# Substitutions in an antibody Fv against a DUF1858 domain-containing protein

The target was a DUF1858 domain-containing protein, or possibly one domain of it. The site addressed by the Fv spanned several short helices and their connecting loops, including a loop with two cysteines.

Target sequence: MSEKVTKDMTISEVLKKNPKTAEVFMKHGMQCLGCPSAAGETVEQAAMVHGADADKLLEELNKVFENEE

Starting Fv: VH: QVQLVQSGAEVKKPGASVKVSCKASGYGFDASAFHWVRQAPGQGLEWMGRILPMFDLPKYAPRLQDRVTMTRDTSTSTVYMELSSLRSEDTAVYYCARLLDDPYVTEGVWGQGTTVTVSS VL: DVVMTQSPLSLPVTLGQPASISCKSSQSLLLNNGNNYLNWFQQRPGQSPRRLIYKASNRDSGVPDRFSGSGSGTDFTLKISRVEAEDVGVYYCMQNLADILTFGQGTRLEIK

Modelled complex:
């Protein structure tokens, strides 16, 4: 099965797919997930803004989806 | 301006439950977490948990997770903390707080506190 | 849980003199983005806590510049360059790196 989260997806799209991903975003330094400017950022853009590693963030986001099975 | 207004003081008997409300005004209710912190008389601050109101997604301190429930009502911009099976050691001031340190929002704000007294 | 240990627990200070409070965490609070997720709060008598410092060294809005935070990893310090009467209260450090937030025990600052 292909990965469920890509770097081009917005934070809102990821959160709508699985709200438990919110905890992953917070661990990567993102604590304002509902702010208009933050919600419209892609996973890649959010990593840049918050100084997070985009590849590691993406890996951990996809682990949440794997554990939900 | 961001403001958190909590419900009034409560006196409860052991074994009862208490539900404290925290109403937010000013800006985005859904923007970030609401935290609950309590303080027993003469004691320090104890984090109880937080809720992400956008997702109705709580996280609780392990010591309290069996007795605490956090909920929200987006229509009234209000979060709730309910503590069950009360004991005398639950006597404390209960605070709600927004503990933001995000580059878009660097605001921290606390409610006025709600005194809960548990006595027989 | 990340244990936060403050010292001293009681800090009597002469007006106009400096004060220094230590906070140590059982785990590093430094994330690989270069930020330390350590906060300082002030609680004046009879009041709600107020944030002074976030991310170890950033003053919150409206906090006087006599307050400064420093440190990284596991060792952090709050300094007050010249203590004023309104600085009386209890000071808490708190970590927000982990999902479960934890506070230090508090340091009571009093004017002697």
């Amino acid at each position: 099965m292909s990965e469920k989260v890509t770097k081009d997806m917005t934070i809102s799209e990821v959160l709508k797919k699985n709200p438990k991903t919110a905890e992953v975003f917070m661990k990567h330094g993102m604590q304002c997930l509902g702010c208009p400017s933050a919600a419209g950022e892609t996973v890649e853009q959010a990593a840049m803004v918050h100084g997070a590693d985009a590849d590691k963030l993406l890996e951990e986001l996809n682990k949440v989806f794997e554990n939900e099975e | 301006q961001v403001q958190l207004v909590q419900s009034g003081a409560e006196v409860k008997k052991p074994g009862a439950s208490v539900k404290v409300s925290c109403k937010a005004s000013g800006y985005g209710f859904d923007a970030s977490a609401f935290h609950w912190v309590r303080q027993a008389p003469g004691q320090g601050l104890e984090w109880m948990g937080r809720i992400l109101p956008m997702f109705d997604l709580p996280k609780y301190a392990p010591r309290l997770q069996d007795r605490v429930t956090m909920t929200r009502d987006t229509s009234t911009s209000t979060v709730y903390m309910e503590l069950s099976s009360l004991r005398s050691e639950d006597t404390a001031v209960y605070y709600c707080a927004r503990l933001l340190d995000d580059p878009y929002v660097t605001e921290g704000v606390w409610g006025q506190g709600t005194t809960v007294t548990v006595s027989s | 849980d990340v244990v936060m240990t403050q010292s001293p627990l009681s800090l009597p200070v002469t007006l106009g003199q400096p004060a220094s409070i230590s906070c140590k965490s059982s785990q590093s609070l430094l994330l690989n983005n270069g930020n330390n997720y350590l906060n300082w709060f002030q609680q004046r008598p009879g009041q709600s806590p107020r944030r002074l410092i976030y991310k170890a060294s950033n003053r919150d809005s409206g906090v006087p510049d006599r307050f400064s935070g420093s440190g990284s990893g596991t060792d952090f310090t709050l300094k007050i360059s010249r203590v004023e009467a309104e600085d009386v209260g209890v000071y808490y450090c708190m970590q927000n790196l982990a999902d479960i937030l934890t506070f230090g025990q508090g340091t009571r600052l009093e004017i002697k």

All structures and binding outcomes here came from computational prediction, and none was measured. Numbering runs sequentially along each chain rather than by an antibody scheme, and VH or VL marks the binder's residues. Each round was built on and compared with the template, meaning the best design up to that point.

## Round 1: VH Asp30Leu and Ala31Asp

VH Asp30Leu with Ala31Asp was predicted to be detrimental to binding. VH Asp30 had only grazed target Gly34, while VH Ala31 lay against target Cys35 and made main-chain hydrogen bonds with Leu33 and Gly34. The variant could not be placed reliably on the target, so the cause remained unclear.

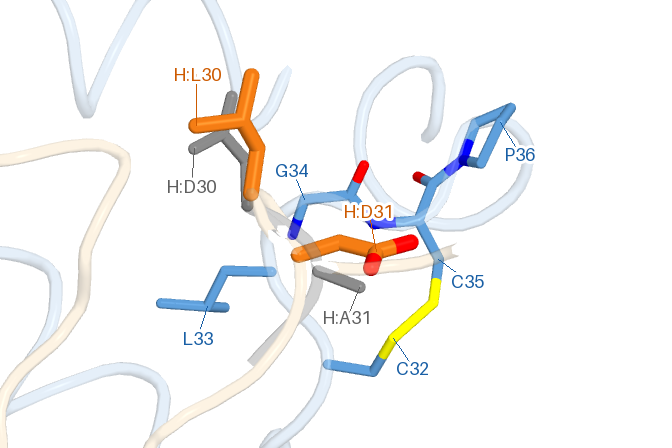
VH Asp30Leu and Ala31Asp on the template's pose near target Leu33, Gly34 and Cys35, with old side chains gray, new ones orange and target residues blue. Each close-up shows one of several predicted models, with close polar atoms joined by dashes; the text follows the consensus of the predictions, so the two can differ.

## Round 2: VH Val105Gln

With VH Val105Gln, the Fv was expected to bind less readily. The valine had lightly touched target Cys32 and Cys35, and the glutamine variant gave no dependable pose. A polar amide may be a poor match for these fairly nonpolar neighbours.

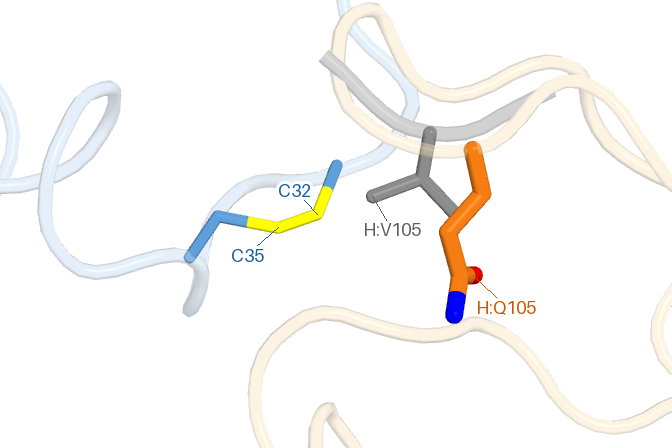
VH Val105Gln on the template's pose beside target Cys32 and Cys35.

## Round 3: VH Val105Ile

The VH Val105Ile variant was modelled as a binder roughly equivalent to the template. Isoleucine kept the branched hydrocarbon character and settled against target Cys32, but the fuller contact brought no clear benefit. Valine stayed.

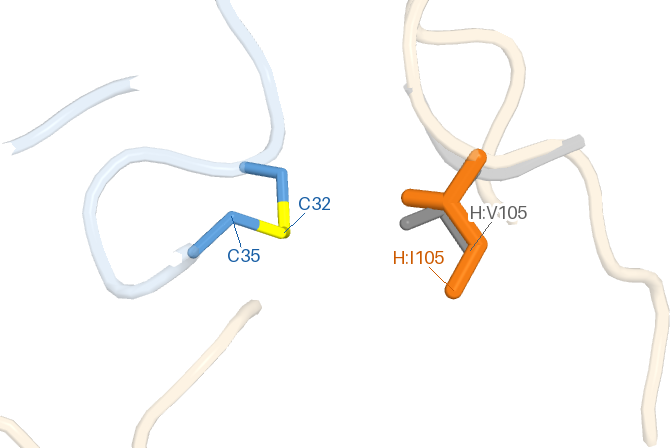
VH Val105Ile beside target Cys32 and Cys35.

## Round 4: VH Ser32Asn, Leu57Gly and Tyr104Val

Once VH Ser32Asn, Leu57Gly and Tyr104Val were introduced, predicted binding loosened, and no trustworthy pose emerged. VH Ser32 and Leu57 had made only marginal contacts. VH Tyr104, however, had covered target Ser37, Ala38, Val49 and His50 and hydrogen-bonded to Glu41. Valine has neither that reach nor a hydroxyl, making it the likeliest culprit, though it was not tested alone.

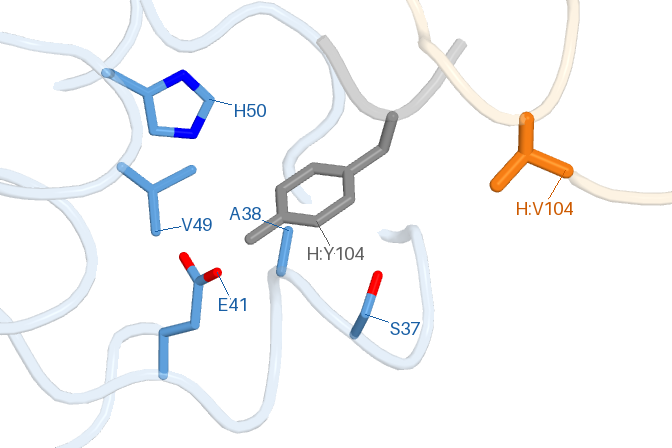
VH Tyr104Val on the template's pose near target Ser37, Glu41 and His50.

## Round 5: VH Asp30His, Leu100Asn and Asp102Thr

VH Asp30His, Leu100Asn and Asp102Thr together were computed to harm binding. VH Asp30 and Leu100 had scarcely reached the target, whereas VH Asp102 had hydrogen-bonded to the backbone of target Gln31 and Cys32. Carboxylates suit backbone NH groups, so losing this one may have mattered, but the variant's placement was too uncertain to tell.

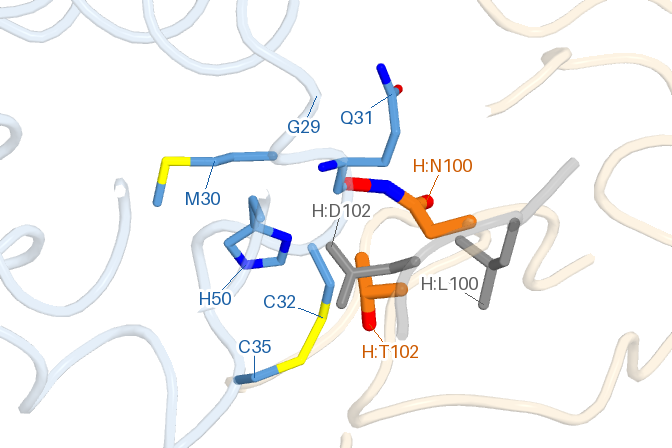
VH Asp102Thr and Leu100Asn near target Gln31 and Cys32.

## Round 6: VH Phe55Arg

Carrying VH Phe55Arg, the Fv was predicted to engage the target less readily. The ring had rested on target Leu15 and Pro19, and no convincing complex formed with arginine. This hydrophobic patch probably offered little compensation for stripping water from a charged group.

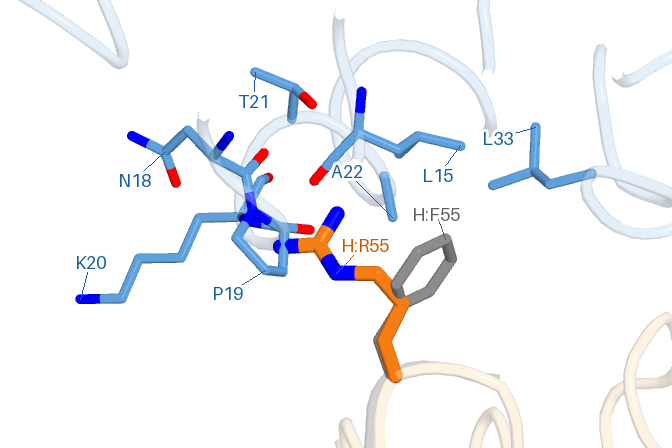
VH Phe55Arg on the template's pose near target Leu15 and Pro19.

## Round 7: VH Asp101Arg and VL Asn33Phe

The variant with VH Asp101Arg and VL Asn33Phe was a weaker predicted binder than the template. VH Asp101 had hydrogen-bonded to target Gln31, and VL Asn33 to the backbone of target His50. Both replacements were bulkier, and phenylalanine's side chain cannot make that bond. Without a reliable pose, either could have been responsible.

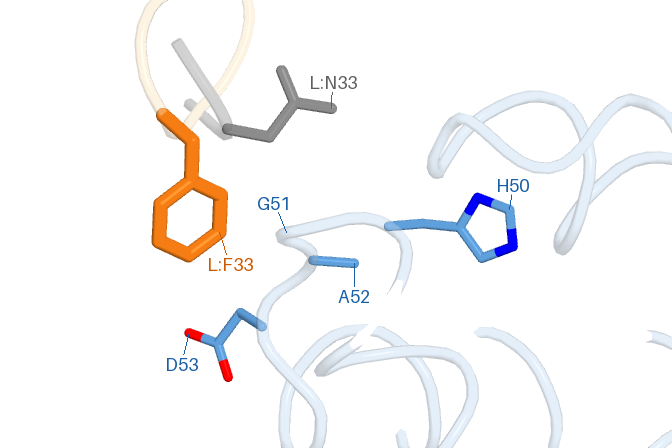
VL Asn33Phe on the template's pose near target His50 and Gly51.

## Round 8: VH Tyr104Leu

With VH Tyr104Leu in place, the Fv was expected to bind more loosely. Its position on the target was unresolved, but this single substitution suggested that hydrophobicity alone was insufficient. Tyrosine's broad ring, its hydrogen bond to target Glu41, or both seemed to matter.

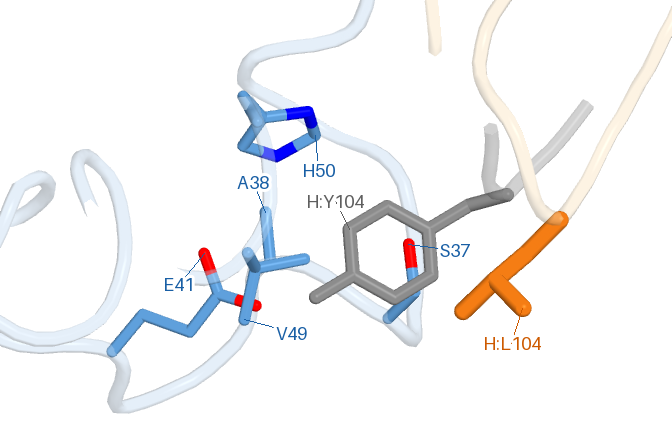
VH Tyr104Leu near target Glu41, Val49 and His50.

## Round 9: VL Asn33Thr

VL Asn33Thr was predicted to impair binding relative to the template. The asparagine had sat against target Gly51 while bonding to the His50 backbone. No firm pose was obtained, but threonine, although polar, may be too short to reproduce that geometry.

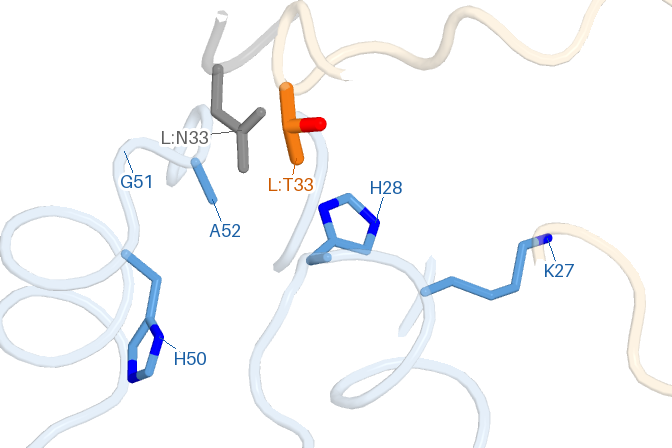
VL Asn33Thr near target His50, Gly51 and Ala52.

## Round 10: VH Asp102Ser and VL Asp99Lys

Given VH Asp102Ser and VL Asp99Lys, the Fv was computed to bind less readily, with no well-defined pose. VL Asp99 had been close to the like-charged target Glu23, so lysine looked reasonable on charge alone. Any benefit may have been outweighed by losing the VH Asp102 carboxylate, or lysine itself may have fitted poorly.

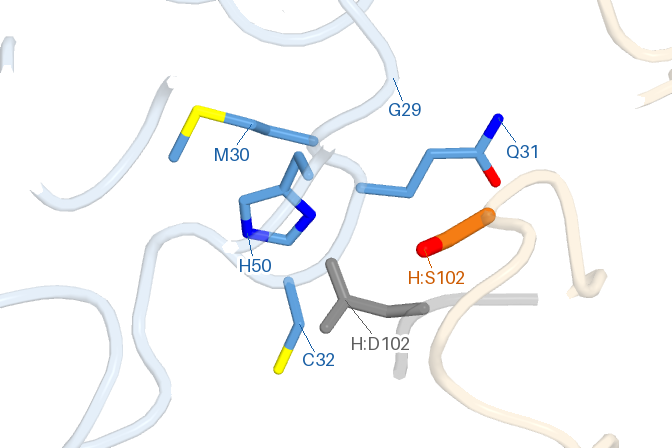
VH Asp102Ser on the template's pose near target Gln31 and Cys32.

## Round 11: VH Pro103Glu

The VH Pro103Glu variant was a stronger predicted binder and replaced the starting Fv as the template. Proline had contacted target His50, while glutamate reached Val49 as well. Elsewhere, VH Lys59 gained a salt bridge to target Glu23. The new glutamate formed no salt bridge itself, so its length or a less constrained CDR-H3 backbone may explain the gain.

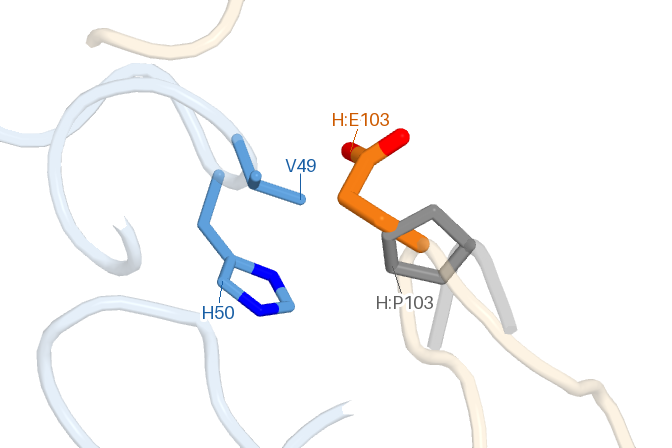
VH Pro103Glu beside target Val49 and His50.

## Round 12: VH Asp30Gln and Phe55Leu, VL Asn33Gln

Once VH Asp30Gln, VH Phe55Leu and VL Asn33Gln were added, modelled binding became far looser, with no credible pose. The set removed the ring over target Leu15 and Pro19 and lengthened the amide that had bonded to target His50. Either seemed a likelier cause than the peripheral VH position 30.

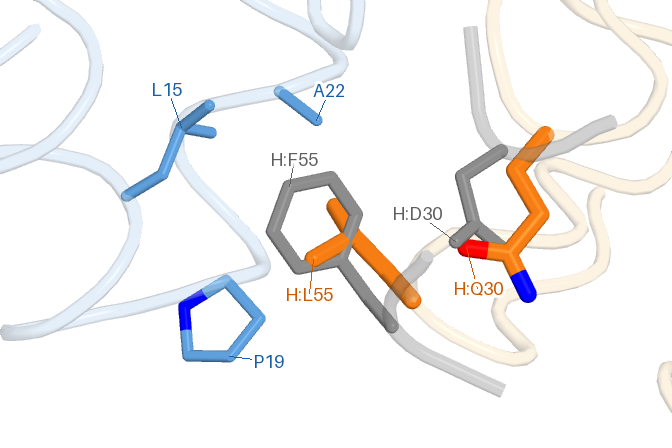
VH Phe55Leu and Asp30Gln, with target Leu15, Pro19 and Ala22.

## Round 13: VH Phe55Tyr, VL Asn32Arg and Asp99Asn

VH Phe55Tyr with VL Asn32Arg and Asp99Asn was predicted to benefit binding, and all three entered the template. VH Tyr55 kept target Leu15 but lost Pro19. VL Arg32 reached target Asp53, an oppositely charged neighbour, where asparagine had only brushed Gly51. VL Asn99 lay against target Met26 and no longer put a negative charge near Glu23.

VL Tyr37 also picked up target Gln31, while VH Arg50 lost its salt bridge to target Glu23. Better charge matching along VL was a plausible explanation, but no substitution could be credited individually.

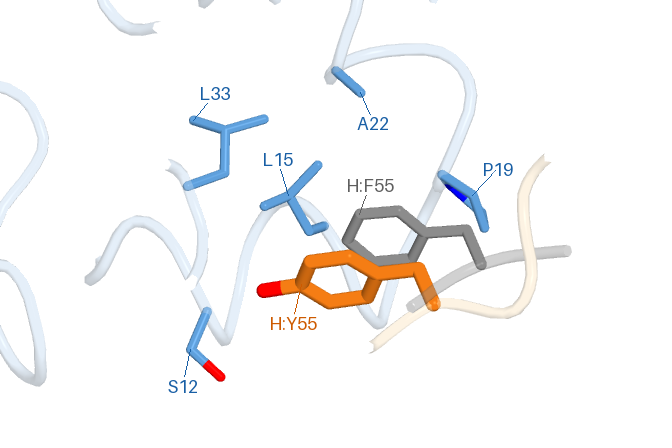
VH Phe55Tyr near target Leu15, Pro19 and Leu33.

## Round 14: VH Asp101Asn

With VH Asp101Asn, the Fv was expected to bind much as before, and aspartate was retained. In this template the residue bonded to target Gln31 through its own backbone, and asparagine did likewise, which probably made the charge dispensable.

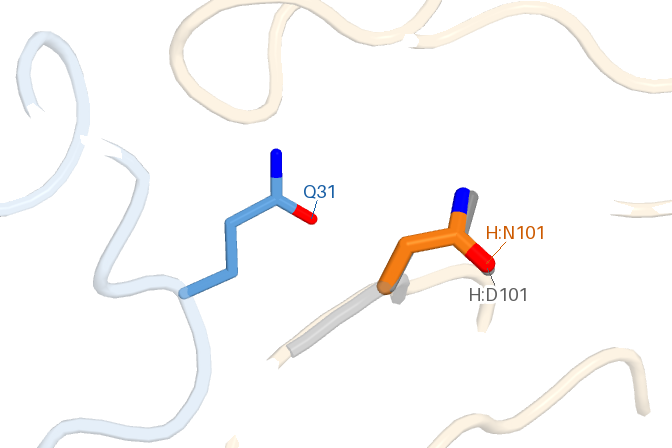
VH Asp101Asn beside target Gln31.

## Round 15: VH Ala31Glu and Tyr104Ser, VL Arg32Ser

The variant combining VH Ala31Glu, VH Tyr104Ser and VL Arg32Ser was modelled as a weaker binder. VH Glu31 added contact with target Leu33 and Gly34, but neither serine held on to the target. VH Glu103 also lost target Val49 and His50, and VH Leu52 lost target Met26. Removing the two large side chains probably outweighed any local gain.

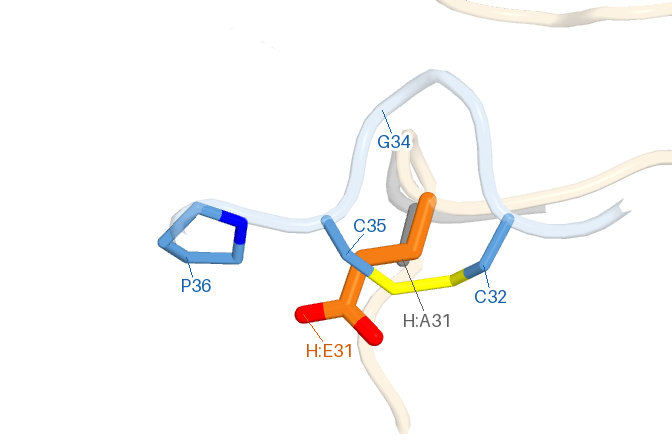
VH Ala31Glu near target Gly34, Cys35 and Pro36.

## Round 16: VH Glu103Pro, VL Leu31Gln and Arg32Ser

After VH Glu103Pro, VL Leu31Gln and VL Arg32Ser, the Fv was predicted to bind much more loosely. Restoring proline gave up target Val49, consistent with round 11. VL Gln31 lost leucine's contact with target His28 and only skimmed Lys27, while VL Ser32 traded target Asp53 for a bond to the Gly51 backbone. Packing on target Gln31, Cys32 and Cys35 also thinned. The VH Arg50 salt bridge returned but evidently did not compensate.

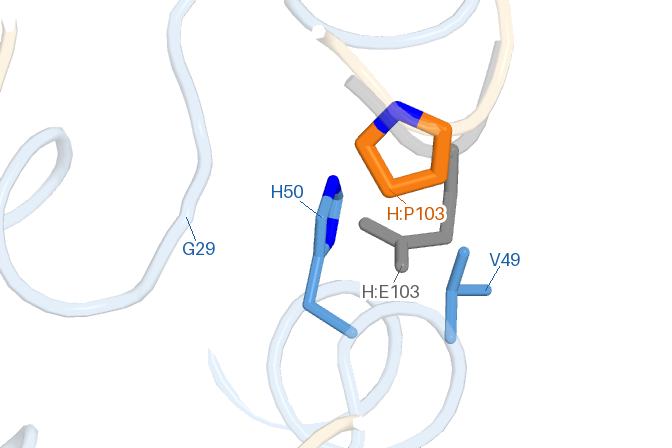
VH Glu103Pro near target Gly29, Val49 and His50.

## Round 17: VH Tyr104Ile and VL Ala98Tyr

VH Tyr104Ile with VL Ala98Tyr was computed to be strongly detrimental to binding. Of the old tyrosine's partners, VH Ile104 kept only target His50. VH Glu103 lost target Val49, and VL Asn33 lost its bond to target His50. VL Tyr98 touched target Lys27 just as alanine had, so suspicion fell mainly on the VH substitution.

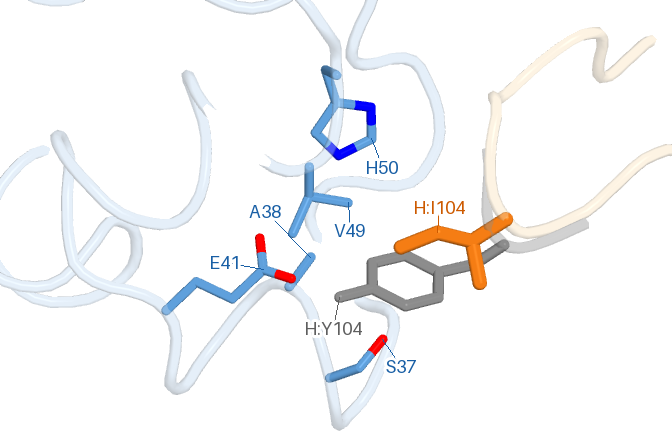
VH Tyr104Ile near target Glu41, Val49 and His50.

## Round 18: VH Ala31Glu and Tyr55Trp

With VH Ala31Glu and Tyr55Trp, the Fv was predicted to bind more readily, and both were kept. VH Glu31 preserved the main-chain bond to target Gly34 and extended its packing from Cys35 to Gly34 and Pro36. VH Trp55 spanned target Leu15, Pro19 and Leu33, where tyrosine had covered only Leu15. The larger ring plausibly filled this hydrophobic patch better, although the two contributions were not separated.

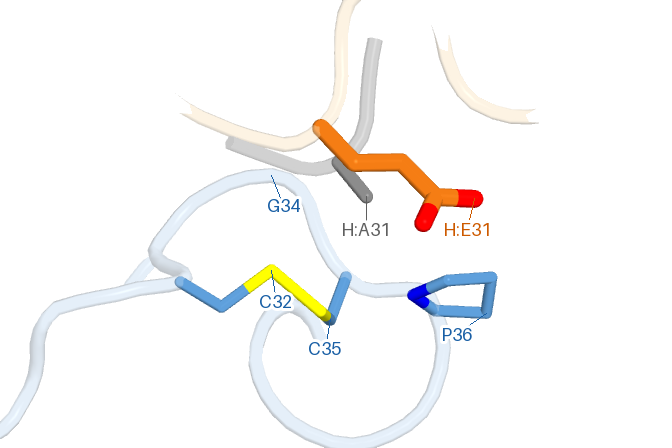
VH Ala31Glu beside target Cys32, Gly34, Cys35 and Pro36.

## The resulting Fv

The round 18 design was the best overall. It carried VH Ala31Glu, Phe55Trp and Pro103Glu, plus VL Asn32Arg and Asp99Asn. Its predicted binding was far better than that of the starting Fv, although confidence in the modelled interface was only moderate.

Final Fv: VH: QVQLVQSGAEVKKPGASVKVSCKASGYGFDESAFHWVRQAPGQGLEWMGRILPMWDLPKYAPRLQDRVTMTRDTSTSTVYMELSSLRSEDTAVYYCARLLDDEYVTEGVWGQGTTVTVSS VL: DVVMTQSPLSLPVTLGQPASISCKSSQSLLLRNGNNYLNWFQQRPGQSPRRLIYKASNRDSGVPDRFSGSGSGTDFTLKISRVEAEDVGVYYCMQNLANILTFGQGTRLEIK

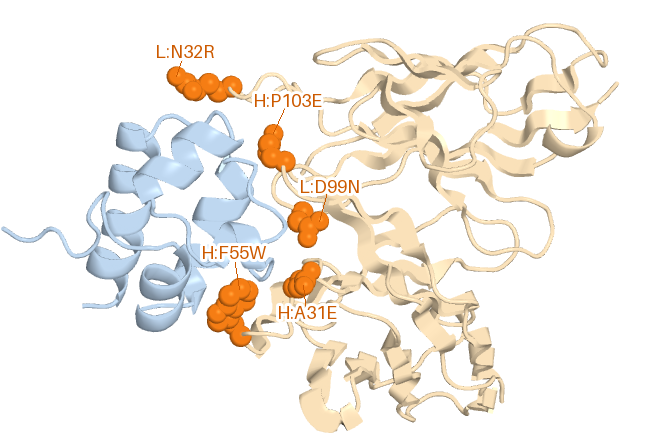
The whole final complex, with the target pale blue, the Fv pale orange and side chains that differ from the start as orange spheres.

## What this target wants from a binder

The predictions favored two aromatic anchors. One was tyrosine at VH 104, lying across target Ser37, Val49 and His50 and bonding to Glu41. The other was a ring at VH 55 over the patch around target Leu15, with tryptophan in the best combination. Within CDR-H3, they preferred glutamate to proline at VH 103 and accepted valine or isoleucine at VH 105.

The better models also kept VH Asp102 and VL Asn33, whose short polar side chains bonded to the target's backbone, although VH Asp102 was never changed alone. VH Glu31, VL Arg32 near target Asp53 and a neutral VL Asn99 were favored only as parts of combinations.

The predictions argued against smaller, nonaromatic residues at VH 104, arginine at VH 55, glutamine at VH 105 and replacing VL Asn33.